Designing an antibody against a Vibrio ANR family regulator

A phenylalanine is the only aromatic residue in a helical patch on our target, an ANR family transcriptional regulator from Vibrio. Around it lie aliphatic side chains, serines, glutamates and arginines. The binder is an antibody Fv.

Target sequence: MINQESPRYQSRAESARKQEINGQFELAFVSWSAAAESALCGQNRHWAQARADHCRAKIATQRRAQEMQEVVHV

Starting antibody: VH: QVQLVQSGAEVKKPGASVKVSCKASGYSINDFLIHWVRQAPGQRLEWMGWILPIIGIIKYSQKFQGRVTITRDTSASTAYMELSSLRSEDTAVYYCAGGNYKNGLLLGMRYWGQGTLVTVSS VL: DIQMTQSPSTLSASVGDRVTITCRASQSIGDDLAWYQQKPGKAPKLLIYDATSLQSGVPSRFSGSGSGTEFTLTISSLQPDDFATYYCQQGNYNSSTFGQGTKVEIK

Backbone model:
Amino acid sequence: MINQESPRYQSRAESARKQEINGQFELAFVSWSAAAESALCGQNRHWAQARADHCRAKIATQRRAQEMQEVVHV
Amino acid sequence: QVQLVQSGAEVKKPGASVKVSCKASGYSINDFLIHWVRQAPGQRLEWMGWILPIIGIIKYSQKFQGRVTITRDTSASTAYMELSSLRSEDTAVYYCAGGNYKNGLLLGMRYWGQGTLVTVSS
Amino acid sequence: DIQMTQSPSTLSASVGDRVTITCRASQSIGDDLAWYQQKPGKAPKLLIYDATSLQSGVPSRFSGSGSGTEFTLTISSLQPDDFATYYCQQGNYNSSTFGQGTKVEIK
């Protein structure tokens, strides 16, 4: 059961997936948020929103780890 | 009702710095991607950079790299743009502009501040 | 940076005319293009985003077309409220660039 989805969602989500796999969570957050905006299907919109939230959590975790290392060096 | 409210006009001397504020009302600044755009008298719009306040990522125009600093204070629901080493050609109206990614257009400049005139004169 | 070139720079037209403004990008930008209207002393107003999508509250006489490197804003029947300067704008991720503007004046 495939719902029609926008090409813009598909393109933005593919970019977001690649960015996420590469650990580029700041870029992936923007791409997932833009994908959610473009989604025609509610399931895809909720998925993209959840992925954006996931990326935001990963960014926060990465920054805390970086802050711990900077304290050691200062 | 989203409104971006900017700080008032400034008169500066060459070599000084200016810091313009942009406060979101009706929504948290964290709901926006905020651009900074300037317009000298009779000239085109010129993009200076953007900030995504919720995660703190910033992008600067190459033209302004090194002279512009974009920051935010999430507790005050406010973004800031500071331009240093001012010259007379920096005389312009400075705008903040953005979109709300939770309720619509993320990447467009749907909402605009009223503009802040910065005059640089000796 | 990507260069954005608008044509014409100035356009004289009468109420009721069909008006067409063109914007060209120096490289392909897909459909990452927006159109803005600006009146003197005012902030710009978003008209079209994603090249063809009409912003909420904008009259349907405005339409956008194009993709890649060439884009067009069309006003199907010019109204008195439409005399203004129009800008195209690309980007939002790496950089953003505005065209030089097109002033639409009363003939």

All structures and effects here come from computation, and none from experiment. Numbering runs sequentially along each chain. Antibody residues are marked heavy-chain or light-chain, and the rest belong to the target. Each mutant is compared with the parent, the best design so far.

1. Q: Heavy-chain L105 makes a backbone hydrogen bond to E37, and heavy-chain L106 rests on V30 and A34. Light-chain D50 forms salt bridges with R8 and R12, and light-chain Y93 touches V30. What is the expected affinity change for heavy-chain L105K+L106P with light-chain D50L+Y93D? A: A large predicted decrease, so the parent stays. No reliable binding pose emerges. Disturbing charge pairs and hydrophobic contacts together may be too much.

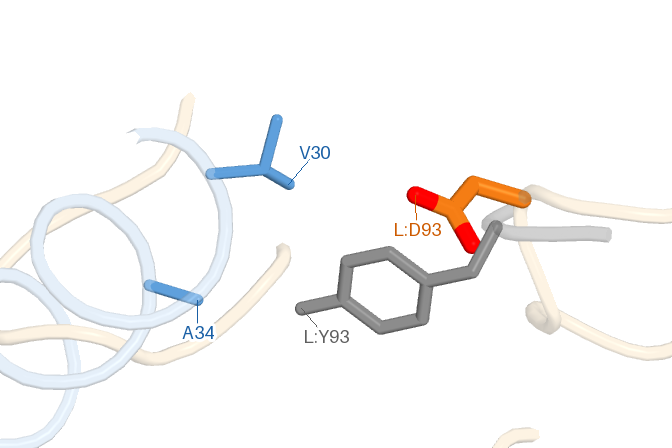
Light-chain Y93D is overlaid on the parent's pose near V30 and A34, with the old side chain gray, the new one orange and target residues blue. Dashes in these pictures mark polar contacts in a single prediction; only those that persist from model to model count as bonds in the text.

2. Q: Heavy-chain I54 lies against R56, and light-chain D50 pairs with R8 and R12. Does heavy-chain I54M with light-chain D50E leave binding intact? A: Yes, predicted binding is essentially untouched, and the parent stays. The methionine contacts F29 instead. The glutamate keeps the salt bridges, suggesting that either length of acid fits.

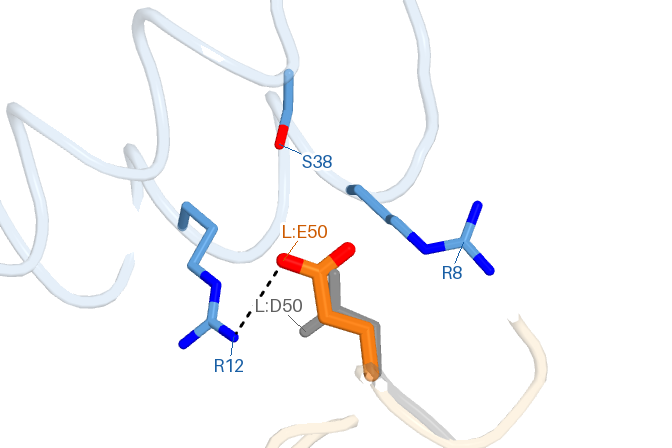
Light-chain D50E appears with R8, R12 and S38, the parent overlaid on the new pose.

3. Q: Heavy-chain I55 contacts F29 and R56, and its backbone hydrogen-bonds to R63. Heavy-chain G99 has no stable contact. Does heavy-chain I55L+G99N loosen the antibody's hold? A: No, the modelled hold is about the same, and the parent is kept. Leucine reproduces its isomer's contacts, although heavy-chain I54 leaves R56. The asparagine finds no lasting partner.

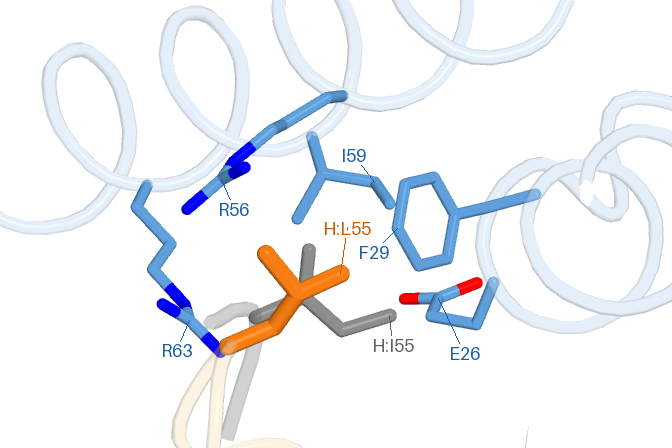
Heavy-chain I55L is shown among E26, F29, R56, I59 and R63.

4. Q: Heavy-chain K102 has no regular target partner, while light-chain D50 bridges to R8 and R12. Is heavy-chain K102P with light-chain D50W beneficial, detrimental or neutral? A: Beneficial, by prediction, and this becomes the parent. The proline grazes E37, and the tryptophan lies against R8 without the salt bridges. Heavy-chain W50 gains contact with V30, and heavy-chain I57 with F29 and V30. The added packing may outweigh the lost charge pairing.

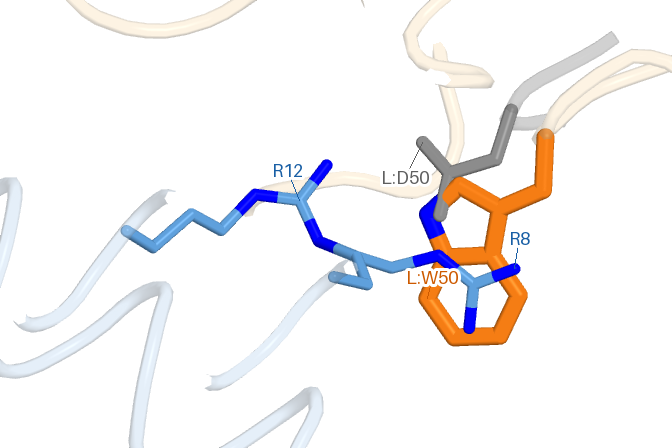
Light-chain D50W is shown beside R8 and R12.

5. Q: Heavy-chain I55 meets F29, R56 and R63, heavy-chain G104 makes a backbone hydrogen bond to E37, and heavy-chain L107 brushes that glutamate. Light-chain W50 rests on R8. What is heavy-chain I55L+G104N+L107P with light-chain W50D likely to do to binding? A: Likely diminish it greatly, so the parent stays. The complex cannot be modelled with confidence. Removing a flexible glycine and adding a proline might distort the third heavy-chain binding loop.

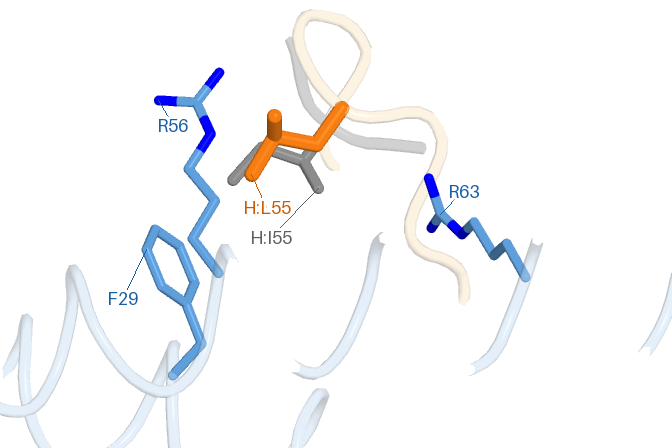
Heavy-chain I55L is overlaid on the parent's pose near F29, R56 and R63.

6. Q: Light-chain Y93 spans R12, V30, S31 and A34, while heavy-chain I55, heavy-chain L107 and light-chain W50 sit as just described. What affinity change is expected for heavy-chain I55L+L107P with light-chain W50D+Y93I? A: None to speak of is predicted, and the parent stays. The aspartate pairs with R8, the isoleucine touches L27 and V30, and heavy-chain Y101 hydrogen-bonds to S33. These gains may offset heavy-chain packing lost at S33, A34 and R56. The comparison casts suspicion on heavy-chain G104N in mutant 5, without isolating it.

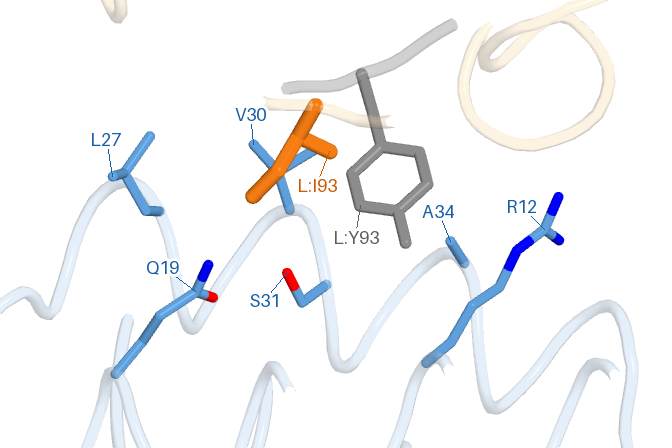
Light-chain Y93I is shown with R12, Q19, L27, V30, S31 and A34.

7. Q: Heavy-chain I55 engages F29, R56 and R63, and light-chain N94 has no stable contact. Does heavy-chain I55L with light-chain N94L leave binding intact? A: Yes, and predicted binding improves, making this the parent. Heavy-chain L55 keeps the old contacts, while light-chain L94 skims S15, Q19 and S31. Heavy-chain W50 also reaches L27, and light-chain D31 reaches R8. Given mutant 3, the light-chain substitution seems the likelier contributor, though it is not tested alone.

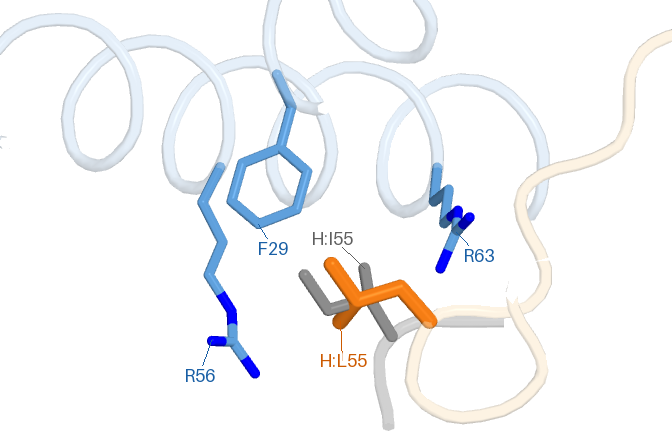
Heavy-chain I55L is shown beside F29, R56 and R63.

8. Q: Heavy-chain Y101 and P102 graze F29 and E37, respectively, and heavy-chain L106 contacts R12 and A34. Light-chain Y93 covers R12, V30 and A34 and hydrogen-bonds to S31. Does heavy-chain Y101M+P102I+L106R with light-chain Y93I reduce the hold? A: Yes, the computed hold is reduced, so the parent stays. None of the new heavy-chain residues makes lasting contact, the light-chain isoleucine keeps only V30 and S31, and backbone hydrogen bonds to E37 disappear. Repulsion between the new arginine and R12 may contribute.

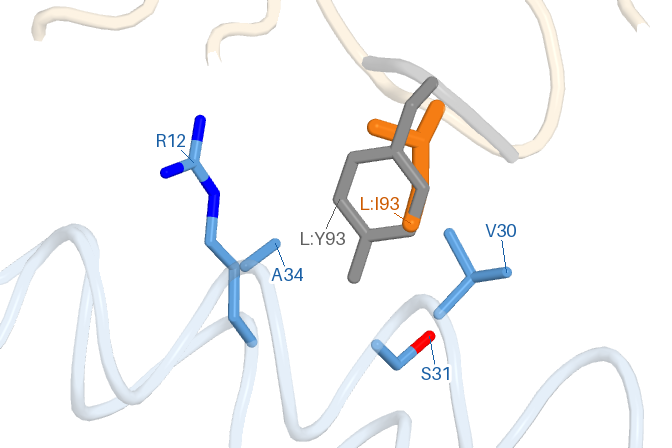
Light-chain Y93I is shown with R12, V30, S31 and A34.

9. Q: Heavy-chain L52 leans on F29, which heavy-chain Y101 brushes. Light-chain D31 and W50 contact R8, the aspartate through a salt bridge. Which label fits heavy-chain L52F+Y101D with light-chain D31N+W50F: beneficial, detrimental or neutral? A: Strongly detrimental in the prediction, and the parent is kept. There is no trustworthy pose to inspect. A charge near hydrophobic F29 and a missing acid beside R8 are both plausible costs.

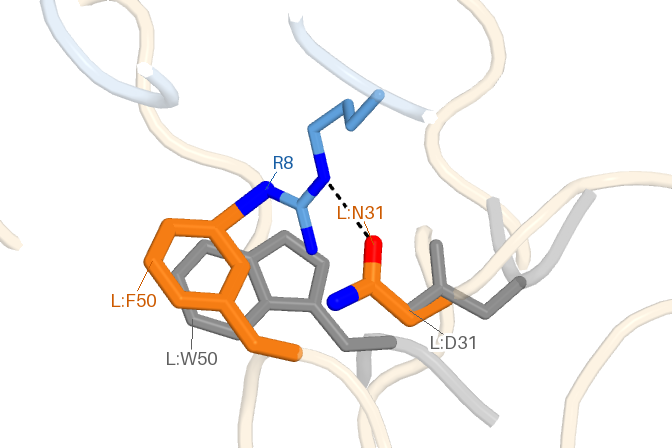
Light-chain D31N+W50F is shown around R8.

10. Q: Light-chain D32 forms a salt bridge with R12, and light-chain W50 lies against R8. What is light-chain D32N+W50I likely to do to binding? A: It is predicted to diminish it, so the parent stays. The asparagine offers R12 only a hydrogen bond, and the isoleucine scarcely reaches R8. Arginine can pair with an acid or lie on a broad ring, and this mutant probably suffers from offering neither at these positions.

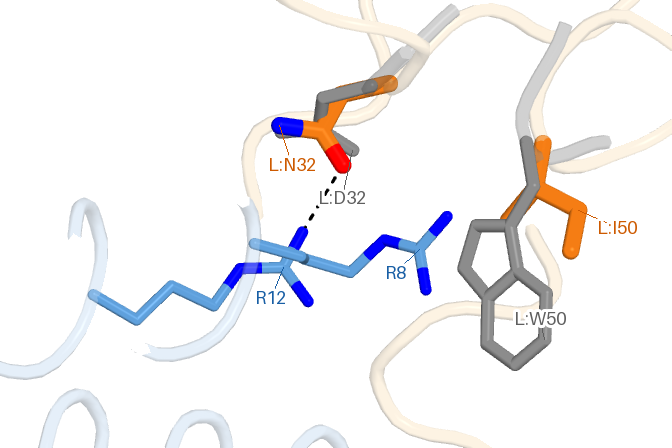
Light-chain D32N+W50I is shown with R8 and R12.

11. Q: Heavy-chain Y101 lightly touches F29, and light-chain L94 skims S15, Q19 and S31. What is the expected affinity change for heavy-chain Y101L with light-chain L94R? A: A large predicted decrease, leaving the parent in place. No dependable pose results, and such light contacts hardly explain the drop. The new arginine may sit poorly near R12, or the lost aromatic ring may matter.

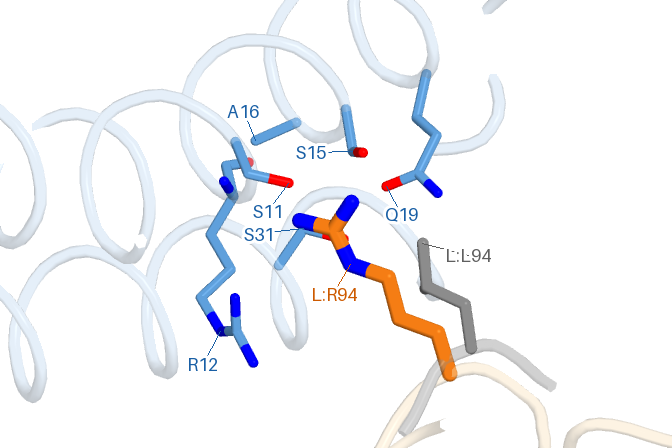
Light-chain L94R is overlaid on the parent's pose near R12, S15, Q19 and S31.

12. Q: Heavy-chain G56 grazes R63, heavy-chain Y101 grazes F29, and heavy-chain L105 meets S33 and E37. Light-chain Y93 spans R12, V30, S31 and A34. Does heavy-chain G56M+Y101F+L105R with light-chain Y93L leave binding intact? A: Yes, modelled binding is essentially unchanged, and the parent stays. The phenylalanine settles against F29, V30 and S33. The methionine and arginine merely brush R63 and R12, respectively, and the leucine retains V30 and S31. Gains and losses appear to cancel.

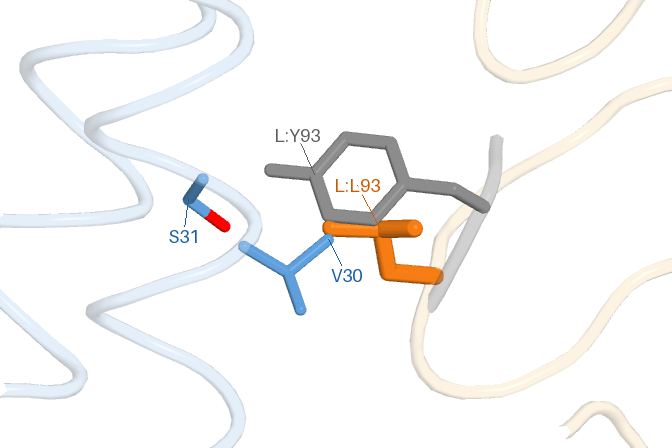
Light-chain Y93L appears with V30 and S31, the parent overlaid on the new pose.

13. Q: Heavy-chain I57 rests on E26, F29 and V30, heavy-chain Y101 brushes F29, and heavy-chain L107 brushes E37. Light-chain Y93 sits as before. Does heavy-chain I57P+Y101K+L107P with light-chain Y93I weaken the hold? A: Yes, the predicted hold falls sharply, so the parent stays. Heavy-chain P57 and K101 both miss F29, light-chain I93 keeps only V30, and heavy-chain L106 leaves R12 and A34. Thinner coverage of the hydrophobic patch is the probable cause.

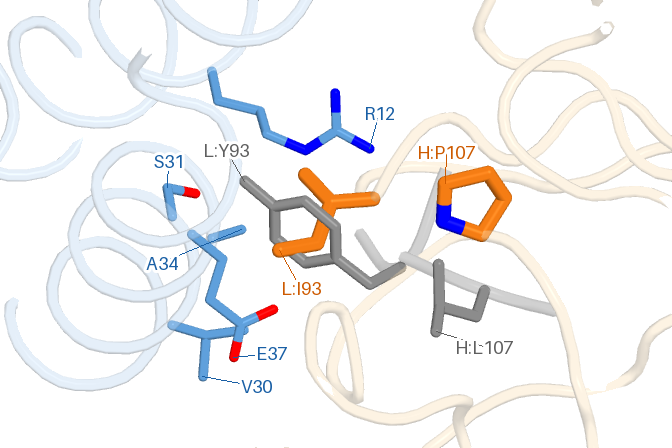
Light-chain Y93I and heavy-chain L107P are shown with R12, V30, S31, A34 and E37.

14. Q: Heavy-chain N103 just reaches E37, and light-chain G91 has no consistent contact. Is heavy-chain N103E with light-chain G91Y beneficial, detrimental or neutral? A: Beneficial, as computed, and this becomes the parent. The glutamate grazes E37, the tyrosine grazes R12, and light-chain L94 gains V30. Yet backbone hydrogen bonds to E37 vanish and light-chain Y93 leaves R12, so the contacts do not readily explain the gain.

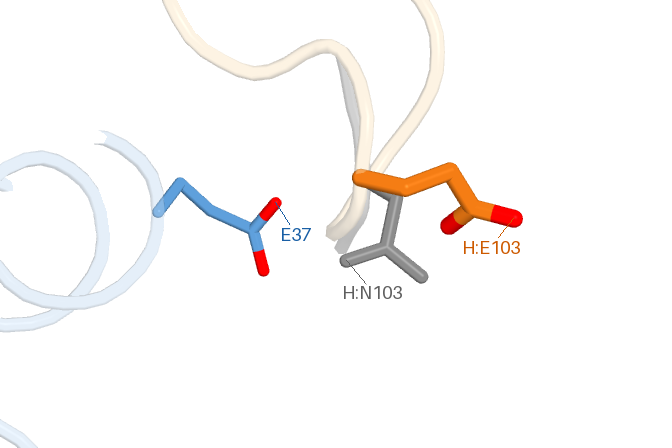
Heavy-chain N103E is shown beside E37.

15. Q: Heavy-chain Y101 brushes F29 and light-chain W50 rests on R8, while heavy-chain G99 and light-chain T52 lack stable contacts. What is heavy-chain G99N+Y101F with light-chain W50D+T52S likely to do to binding? A: It is predicted to enhance it, and the substitutions are kept. The phenylalanine presses against F29, and the aspartate restores a salt bridge to R8. Heavy-chain P102 settles onto E37, heavy-chain L105 gains V30, and heavy-chain L106 makes a backbone hydrogen bond to R12. Closer packing and charge pairing may both help, though no substitution is isolated.

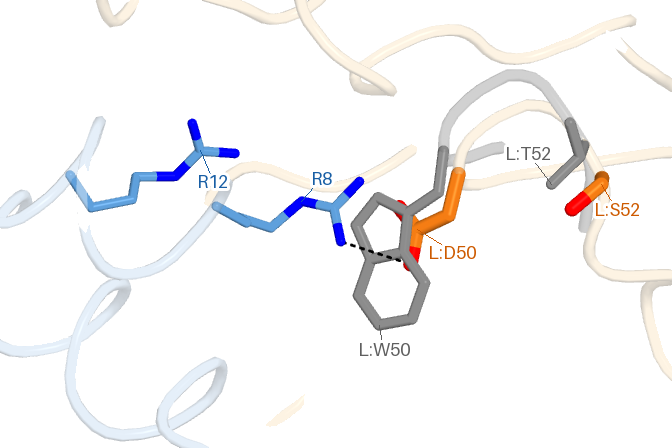
Light-chain W50D+T52S is shown with R8 and R12.

Mutant 15 is the best design overall, predicted to bind far better than the start. It carries heavy-chain I55L+G99N+Y101F+K102P+N103E and light-chain T52S+G91Y+N94L, with light-chain D50 restored.

Final antibody: VH: QVQLVQSGAEVKKPGASVKVSCKASGYSINDFLIHWVRQAPGQRLEWMGWILPILGIIKYSQKFQGRVTITRDTSASTAYMELSSLRSEDTAVYYCAGNNFPEGLLLGMRYWGQGTLVTVSS VL: DIQMTQSPSTLSASVGDRVTITCRASQSIGDDLAWYQQKPGKAPKLLIYDASSLQSGVPSRFSGSGSGTEFTLTISSLQPDDFATYYCQQYNYLSSTFGQGTKVEIK

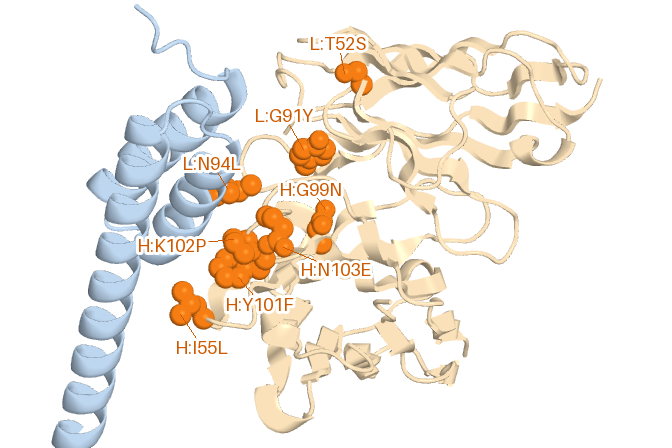
The final complex is shown with the target pale blue, the antibody pale orange and side chains that differ from the start as orange spheres.

The predictions favor hydrophobic cover for the target's L27, F29, V30 and A34. Heavy-chain L52, L55 and F101 surround F29, while heavy-chain W50, I57, L105 and L106 join light-chain L94 over the rest. An aromatic ring looks preferable at heavy-chain position 101, since every mutant without one fares worse, though always alongside other substitutions.

For R8 and R12, the predictions favor acids, with light-chain D32 and D50 forming salt bridges and light-chain D31 adding a backbone hydrogen bond. Glutamate or tryptophan also serves at light-chain position 50. The backbone bond from heavy-chain position 55 to R63 persists from start to finish, whereas those to E37 appear dispensable.

The cautions all come from combined substitutions. They argue against removing the acids at light-chain positions 31 and 32, adding charge at heavy-chain positions 101 and 106 or light-chain positions 93 and 94, putting proline at heavy-chain positions 57 or 106, and swapping heavy-chain G104 for asparagine.